Designing a minibinder against a Cellulomonas NO VEIN C-terminal domain protein

The target is a Protein NO VEIN C-terminal domain-containing protein from an unclassified Cellulomonas, and the sequence used may be just one domain of it.

Target sequence: MTTEIVGTQAIENAAVAFVIDRETQAGREPIDTRYVDSTPADVISSDRLIEVKGYSDTSRGNDLWLETPQAQAAVSRGNFHLYLVENVHQGDPALFRLLDLHGEQLRRLMTRAVERSYVTVPWPEAEYDALSAIDTADIPEHPVPEPR

Starting binder, 74 residues: SMSLLEQVKAAVKEIEEEGKKINSVEEYRDFMNAQIKETAKELGLADDSPEMIELIKLTAKIFEKKAAEIEAAQ

Here is the predicted structure of the unmutated complex.
Amino acid sequence: MTTEIVGTQAIENAAVAFVIDRETQAGREPIDTRYVDSTPADVISSDRLIEVKGYSDTSRGNDLWLETPQAQAAVSRGNFHLYLVENVHQGDPALFRLLDLHGEQLRRLMTRAVERSYVTVPWPEAEYDALSAIDTADIPEHPVPEPR
Amino acid sequence: SMSLLEQVKAAVKEIEEEGKKINSVEEYRDFMNAQIKETAKELGLADDSPEMIELIKLTAKIFEKKAAEIEAAQ
């Protein structure tokens, strides 16, 4: 029985590992750079700056979310690649799909990009505890969409 | 004279030595990111330069090794 991959972090980790394996097979020298604040890339492979998006199933028909530095790189850097790794829930890397979105196609799509913004509101445990103690039922009914 | 790339490699060697006594992955990550920023500023590295990319790649390799050592010691 094949072990499925579940959860946002596990999907990301499996996608990055898959990309590193594929880049190594291609004869490029991939390095995981996710901890590095000064690059938009998840992986640097030779001179490719690679942002990795992992999908349980497919990216088809869903907008692609980029952080501001990634969006800037997608427009200004000829060596920026957006790798979409799909079917990751299957767990077996042989079943994953890779789409390499870069170059002219990516730059053309970026002309149609829509910038969105979010705020984060702190929710400290002390504030939660105070509210819970008075048993309020006034809780918002519709969640705010989150970027992926 | 020492090329910009050779200066980057020398800086990375110094960064690795300076970070030897750090025993927390979170602390090491903060240290490495601070050192990358300081080195880029000191050497005038443009964000998209080959030398900046090399700085990032070399420090990423050192980070992976150090993080593995810290985790193995826990």

The site on the target combines strand residues I31, D32, I44 and L49 with loop residues T33 through T39, S46, D47 and R77. The binder faces it with helices 2 and 3 and the loop between them. Every complex here is a computer model, so the binding outcomes drawn from them are predictions, not measurements.

Mutations are always in the binder, and target residues are labelled as such. Each mutant is built on, and compared with, the incumbent, meaning the best design so far.

1. F31Y+P50K+I53L. F31 in helix 2 and P50 in helix 3 have no stable target contact, while I53 in helix 3 grazes target I44 and R77. The combination is predicted to strengthen binding and becomes the incumbent. L53 rests against target I44 and D47, and binder I56 gains contact with target S38. Leucine's shape may suit this partly hydrophobic patch, although Y31 and K50 could contribute without touching the target.

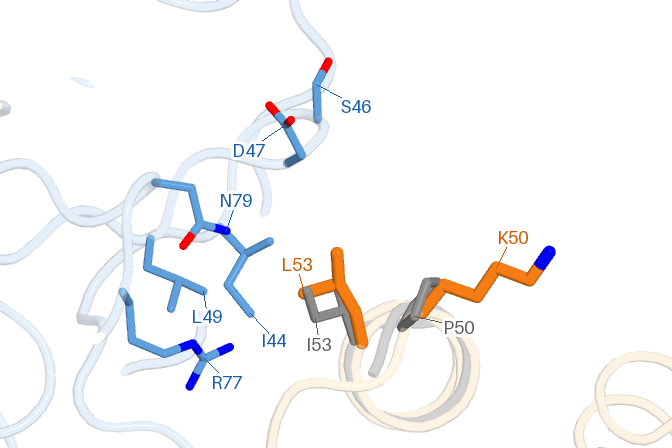
I53L and P50K with target I44, S46, D47, L49, R77 and N79; in close-ups, old side chains are gray, new ones orange and target residues blue. Dashes in these pictures mark polar contacts in a single prediction; a bond that most other predictions lack is treated as absent in the text.

2. I56A+K61M+E64Q. In helix 3, I56 lies against target S38, T39 and I44, K61 leans on target I31, and E64 brushes target I31 and D32. Predicted binding weakens, so the incumbent stays. M61 and Q64 both contact target I31, but A56 only skims its surroundings. Lost hydrophobic bulk at 56 is a plausible cause, though it is not tested alone.

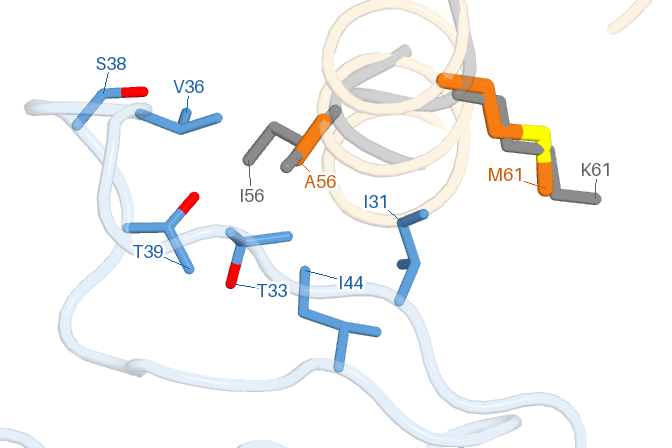
I56A and K61M with target I31, T33, V36, S38, T39 and I44.

3. N33H+M52Y+K61V. N33 in helix 2 hydrogen-bonds to the backbone of target Y35 and D37. In helix 3, M52 grazes target S38 and K61 contacts target I31. This mutant is predicted to weaken binding greatly and is dropped. H33 keeps the bond to target Y35 but loses the one to D37, V61 hardly reaches target I31, and binder L53 loses its packing. A hydrogen bond from Y52 to target S38 and a salt bridge from binder D47 to target R77 apparently cannot compensate.

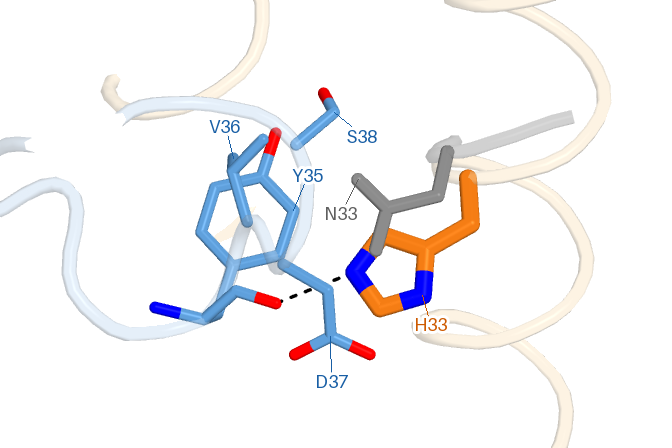
N33H with target Y35, V36, D37 and S38.

4. R29K. R29 in helix 2 lies against target Y35. The swap is predicted to leave binding about the same, and arginine stays. K29 makes the same contact, probably because either long, positive side chain can lie along an aromatic ring.

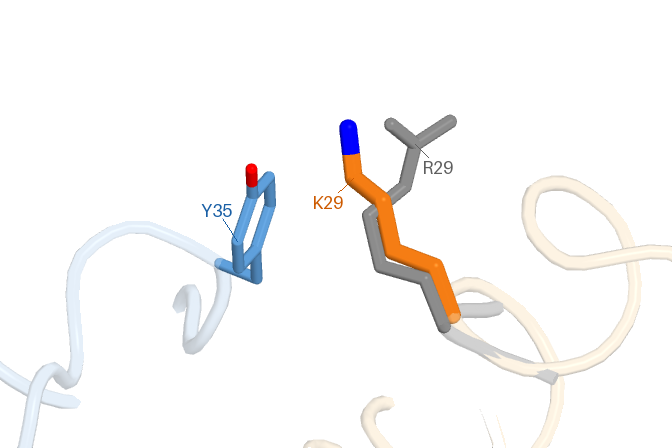
R29K with target Y35.

5. K37N. K37 in helix 2 lightly touches target D37 and S38. Predicted binding is essentially unchanged, and the incumbent stands. N37 just reaches target S38, binder I56 loses that residue, and binder E64 sits near the like charge of target D32. The lysine seems to contribute little in this design.

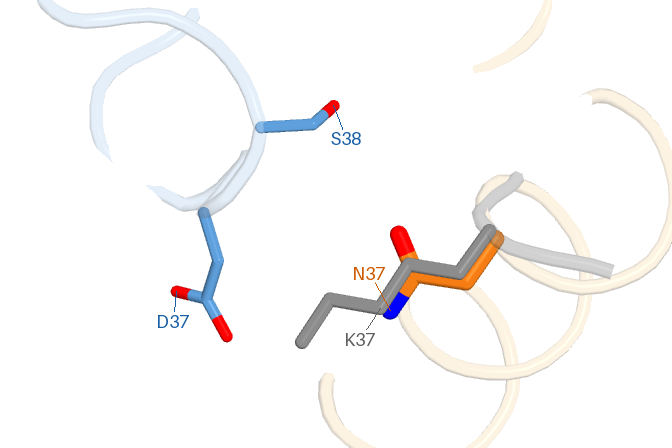
K37N with target D37 and S38.

6. R29E+D47P+D48V. R29 contacts target Y35, while in the binder's loop D47 brushes target R77 and D48 rests on it. A large weakening of binding is predicted, and the mutant is set aside. The model cannot place the binder reliably, so there are no new contacts to read. E29 may be repelled near target D37, or proline and valine may distort the loop.

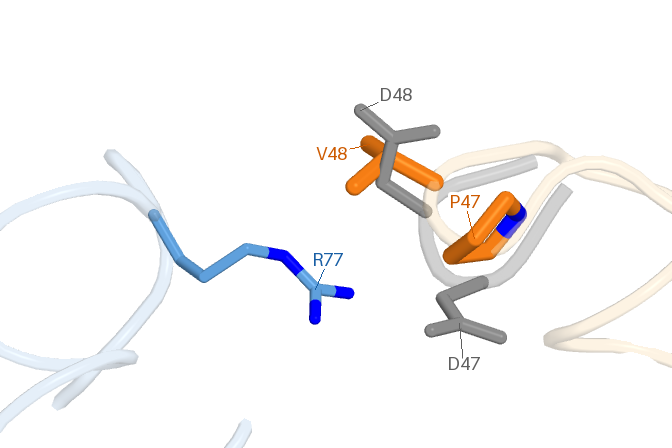
D48V and D47P, laid onto the incumbent's pose, with target R77.

7. A60L. A60 in helix 3 sits just within reach of target I31, D32 and T33. Leucine is predicted to weaken binding, so alanine remains. L60 presses against target I31, T33 and V36, but binder L53, I56 and K57 lose their packing with target D47, S38 and I44 respectively. The larger side chain probably props the helix away from the surface, gaining contact locally at its neighbors' expense.

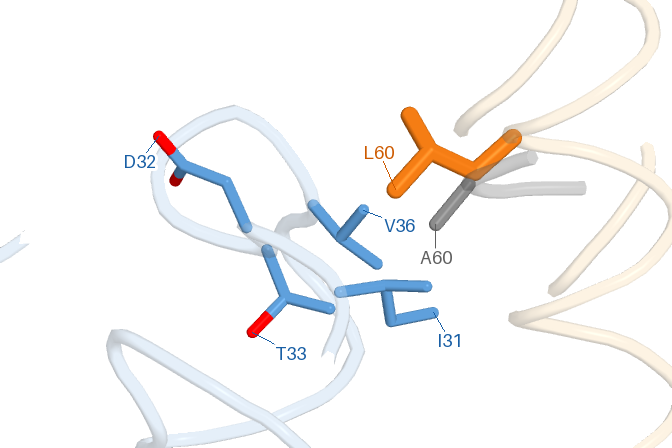
A60L with target I31, D32, T33 and V36.

8. E64N. E64 in helix 3 makes only glancing contact with target I31 and D32. The mutation is predicted to strengthen binding and is carried into the new incumbent. N64 hydrogen-bonds to the backbone of target D32. A short, neutral amide likely suits this spot because it can bond to the strand without putting a negative charge beside an aspartate.

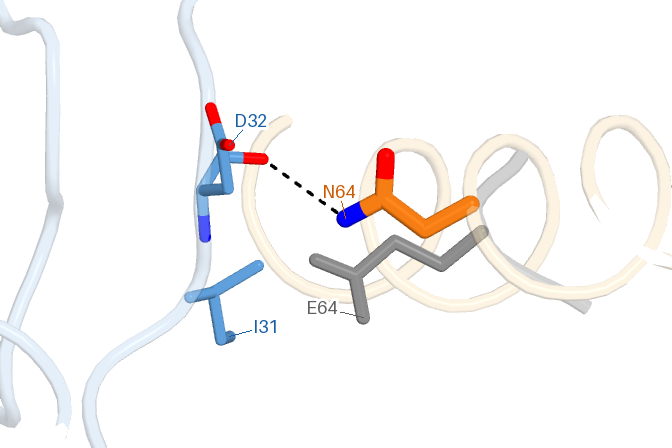
E64N with target I31 and D32.

9. I36M+D48H+K57D. I36 in helix 2 grazes target V36 and S38, and loop residue D48 contacts target R77. K57 in helix 3 lies across target I31 and I44 and hydrogen-bonds to the backbone of target S46. Binding is predicted to be far weaker, and none of these is kept. No dependable complex emerges. K57D is a reasonable suspect, since aspartate has neither lysine's long aliphatic stem nor its hydrogen-bond donor.

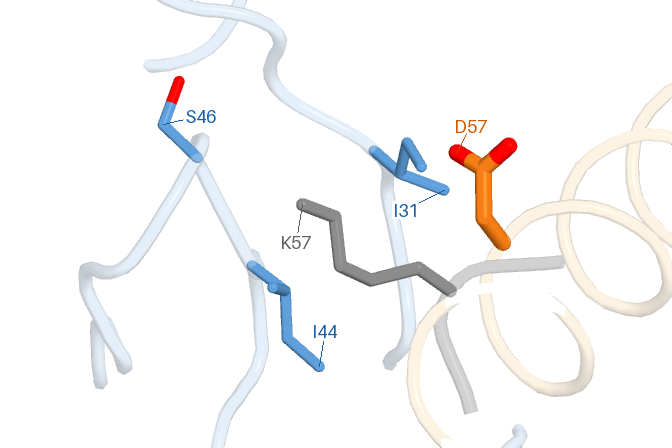
K57D with target I31, I44 and S46.

10. E16K. E16 in helix 1 has no lasting contact with the target. The charge reversal makes no appreciable difference to predicted binding and is not adopted. K16 also stays clear of the target, which likely explains the tolerance. Binder M32 picks up contact with target Y35, to no evident benefit.

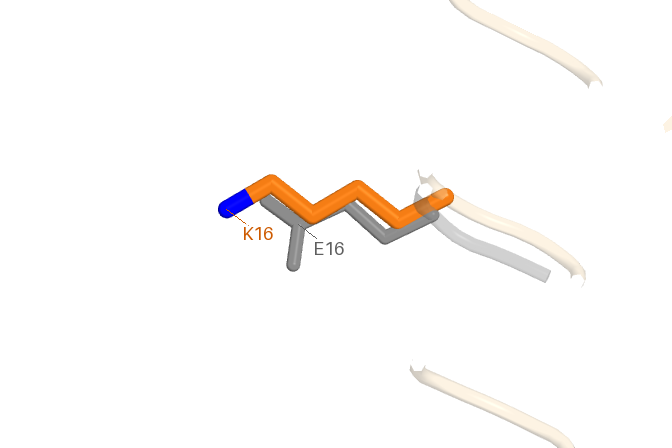
E16K, with no target residue close enough to draw.

11. R29K+D48N+K61H. These residues rest on target Y35, R77 and I31 respectively. Together the mutations are predicted to weaken binding, leaving the incumbent in place. Each replacement keeps its partner, while contact with target I31 is lost by binder K57 and gained by binder A60. These shifts don't clearly explain the result. R29K was neutral alone, so suspicion falls on the other two.

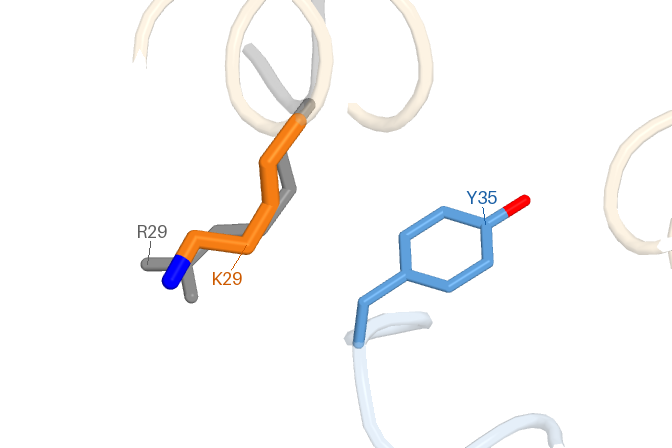
R29K with target Y35.

12. N33I+D48Q+F63A. N33 bonds to the backbone of target Y35 and D37, D48 contacts target R77, and F63 in helix 3 lies against target Y35. The prediction is much weaker binding, so this mutant goes no further. I33 and A63 still touch target Y35, Q48 keeps target R77, and binder K37 gains a salt bridge to target D37. However, isoleucine's side chain cannot hydrogen-bond, and alanine offers far less surface than phenylalanine. Either loss could be responsible.

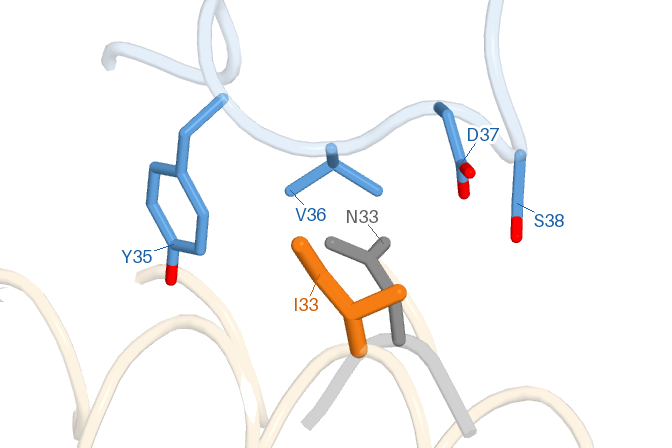
N33I with target Y35, V36, D37 and S38.

13. R29I+L53F+N64E. R29 contacts target Y35, L53 contacts target I44 and D47, and N64 bonds to the backbone of target D32. This set is predicted to weaken binding and is discarded. I29 retains its partner, and F53 extends its contacts to target S46 and L49. E64 keeps the backbone bond, which suggests that asparagine's earlier advantage owes something to its neutrality. The restored negative charge may hurt, but the other mutations cannot be cleared.

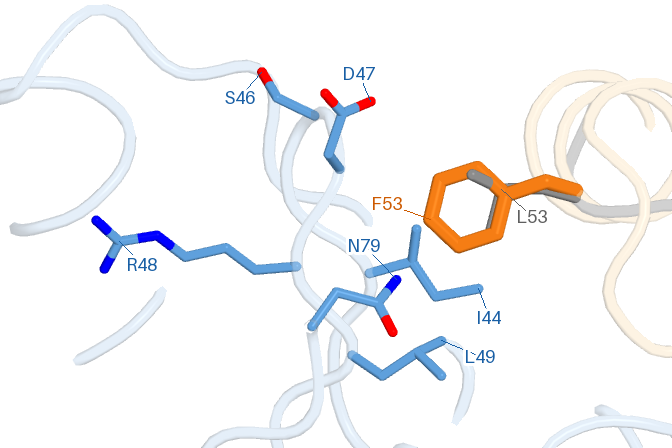
L53F with target I44, S46, D47, R48, L49 and N79.

14. S24N+R29K+D30E. Loop residue S24 and helix 2 residue D30 have no consistent target contact, and R29 rests on target Y35. Predicted binding holds roughly level, and the incumbent is retained. N24 and E30 remain off the interface and K29 keeps its partner, as one might expect of conservative swaps.

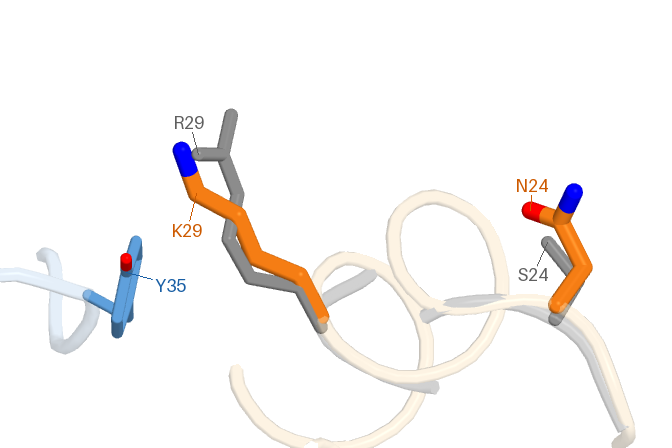
R29K and S24N with target Y35.

15. S3T+Q35G+T59G. S3 near the N-terminus, Q35 in helix 2 and T59 in helix 3 all lack stable target contacts in the incumbent. The trio is predicted to strengthen binding and takes over as incumbent. None of the new residues gains a contact, but binder M32 now meets target V36 and binder A60 settles against target T33. Removing side chains may let the helices seat differently. That is tentative, since glycine usually destabilizes helices and no mutation here is isolated.

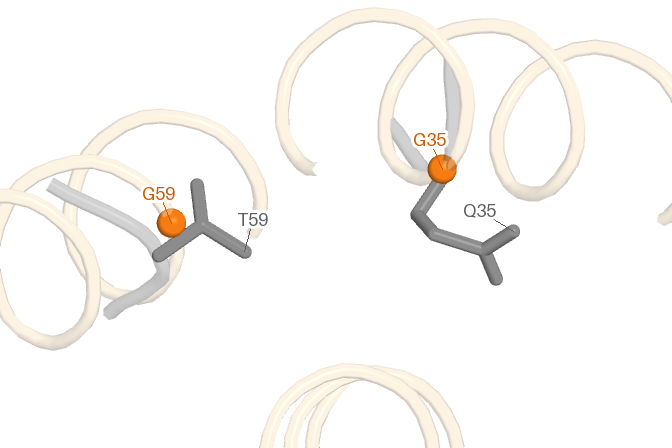
T59G and Q35G, with no target residue close enough to draw.

16. N33L+L53Y+I56V. N33 bonds to the target backbone at Y35 and D37, L53 contacts target I44 and D47, and I56 covers target V36, S38 and T39. Predicted binding falls sharply, and the incumbent stays. The binder has no trustworthy placement. Leucine cannot reproduce the amide's hydrogen bonds, tyrosine may crowd its patch and valine trims the packing, so several causes are possible.

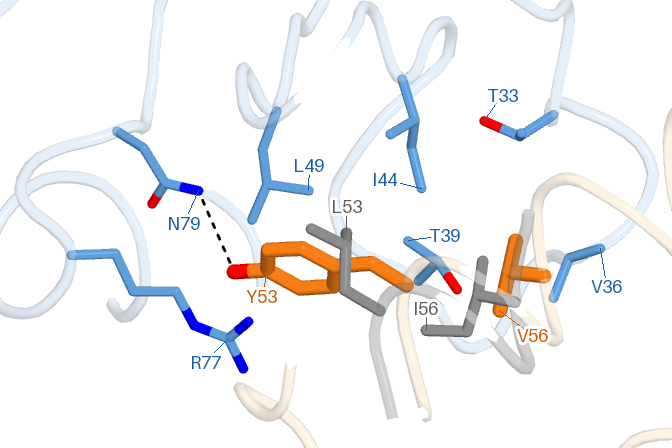
I56V and L53Y with target T33, V36, T39, I44, L49, R77 and N79.

17. M52T+I56N+A60L. Along helix 3, M52 brushes target S38, I56 covers target V36, S38 and T39, and A60 contacts target T33. These are predicted to weaken binding severely and are not kept. The model settles on no clear arrangement. A60L was already unfavorable alone, and a polar asparagine beside target V36 probably adds to the problem.

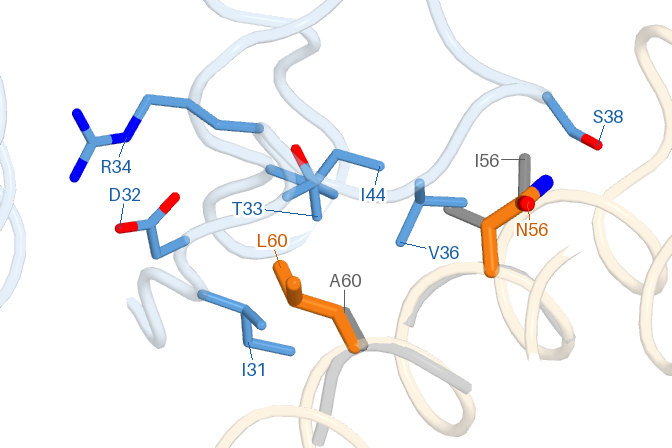
I56N and A60L, laid onto the incumbent's pose, with target I31, D32, T33, R34, V36, S38 and I44.

18. I56Q+K57Q+A60I. I56 lies on target V36, S38 and T39, K57 spans target I31, I44 and S46, and A60 meets target T33. Much weaker binding is predicted, so the incumbent is unchanged. The docking is too uncertain to interpret. Polarity at 56, a lost charge at 57 and bulk at 60 are all candidate causes.

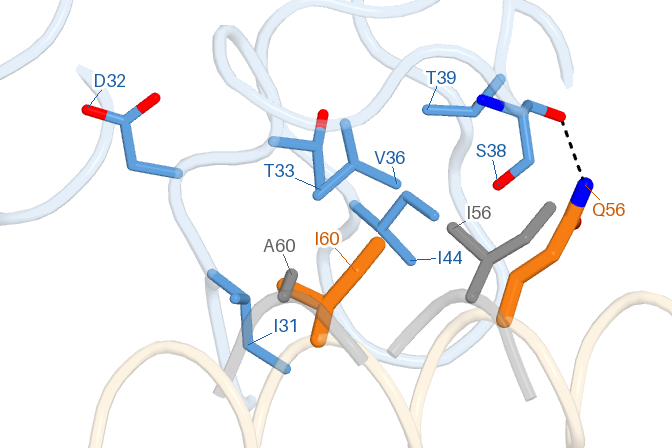
A60I and I56Q with target I31, D32, T33, V36, S38, T39 and I44.

19. D47R+D48E+K61L. Binder D47 and D48 both only graze target R77 in this incumbent, and K61 rests on target I31. The mutant is predicted to leave binding much as it was and is not adopted. R47 remains peripheral, E48 lies against target R77, and L61 keeps target I31, suggesting that an aliphatic chain suffices there. Small gains and losses of packing elsewhere seem to cancel.

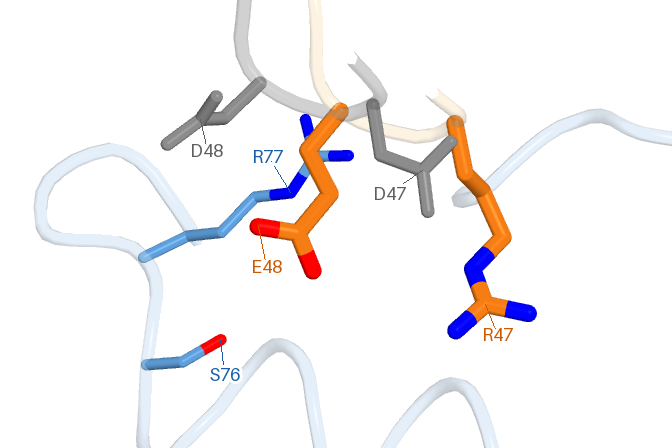
D48E and D47R with target S76 and R77.

The best design overall is mutant 15, which carries S3T+F31Y+Q35G+P50K+I53L+T59G+E64N. It is predicted to bind far more strongly than the starting design, and its interface is modelled with confidence.

Final sequence: SMTLLEQVKAAVKEIEEEGKKINSVEEYRDYMNAGIKETAKELGLADDSKEMLELIKLGAKIFNKKAAEIEAAQ

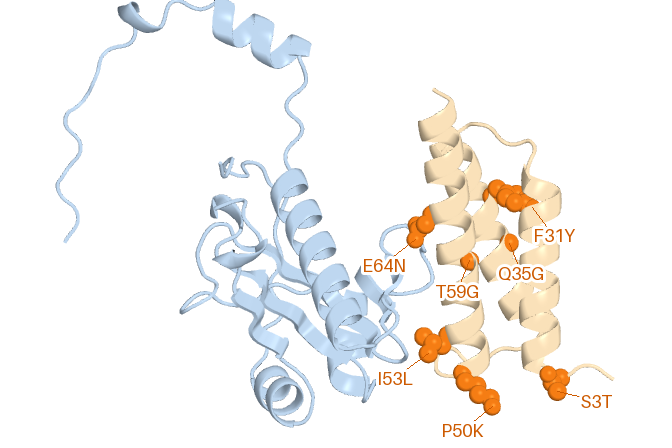
The whole final complex, with the target pale blue, the binder pale orange and side chains that differ from the start as orange spheres.

So what does this target want? On binder helix 2, the predictions favor asparagine at 33, bonding to the backbone of target Y35 and D37. Every mutant replacing it fares far worse, though always with other mutations present. Arginine or lysine at 29 suits target Y35, which binder F63 also contacts from helix 3. In the final model, binder M32 meets target V36, and binder R29 and K37 form salt bridges with target D37, although K37 seemed dispensable earlier.

On helix 3, the predictions favor medium-sized aliphatic residues, with leucine at 53 against target I44 and isoleucine at 56 against target V36, S38 and T39. They also favor lysine at 57, reaching across target I31 and I44 to the S46 backbone, and a long aliphatic stem at 61 for target I31. The clearest evidence, from single mutations, supports a small alanine at 60 and a neutral asparagine at 64 beside target D32.

The predictions argue against bulk at binder position 60 and acid at 64. Less certainly, they disfavor smaller or polar residues at 56, aromatics at 53, and negative charge at 29 or 57. Extra contacts at one position are a poor guide here, since they can come at the cost of the fit along the rest of the helix.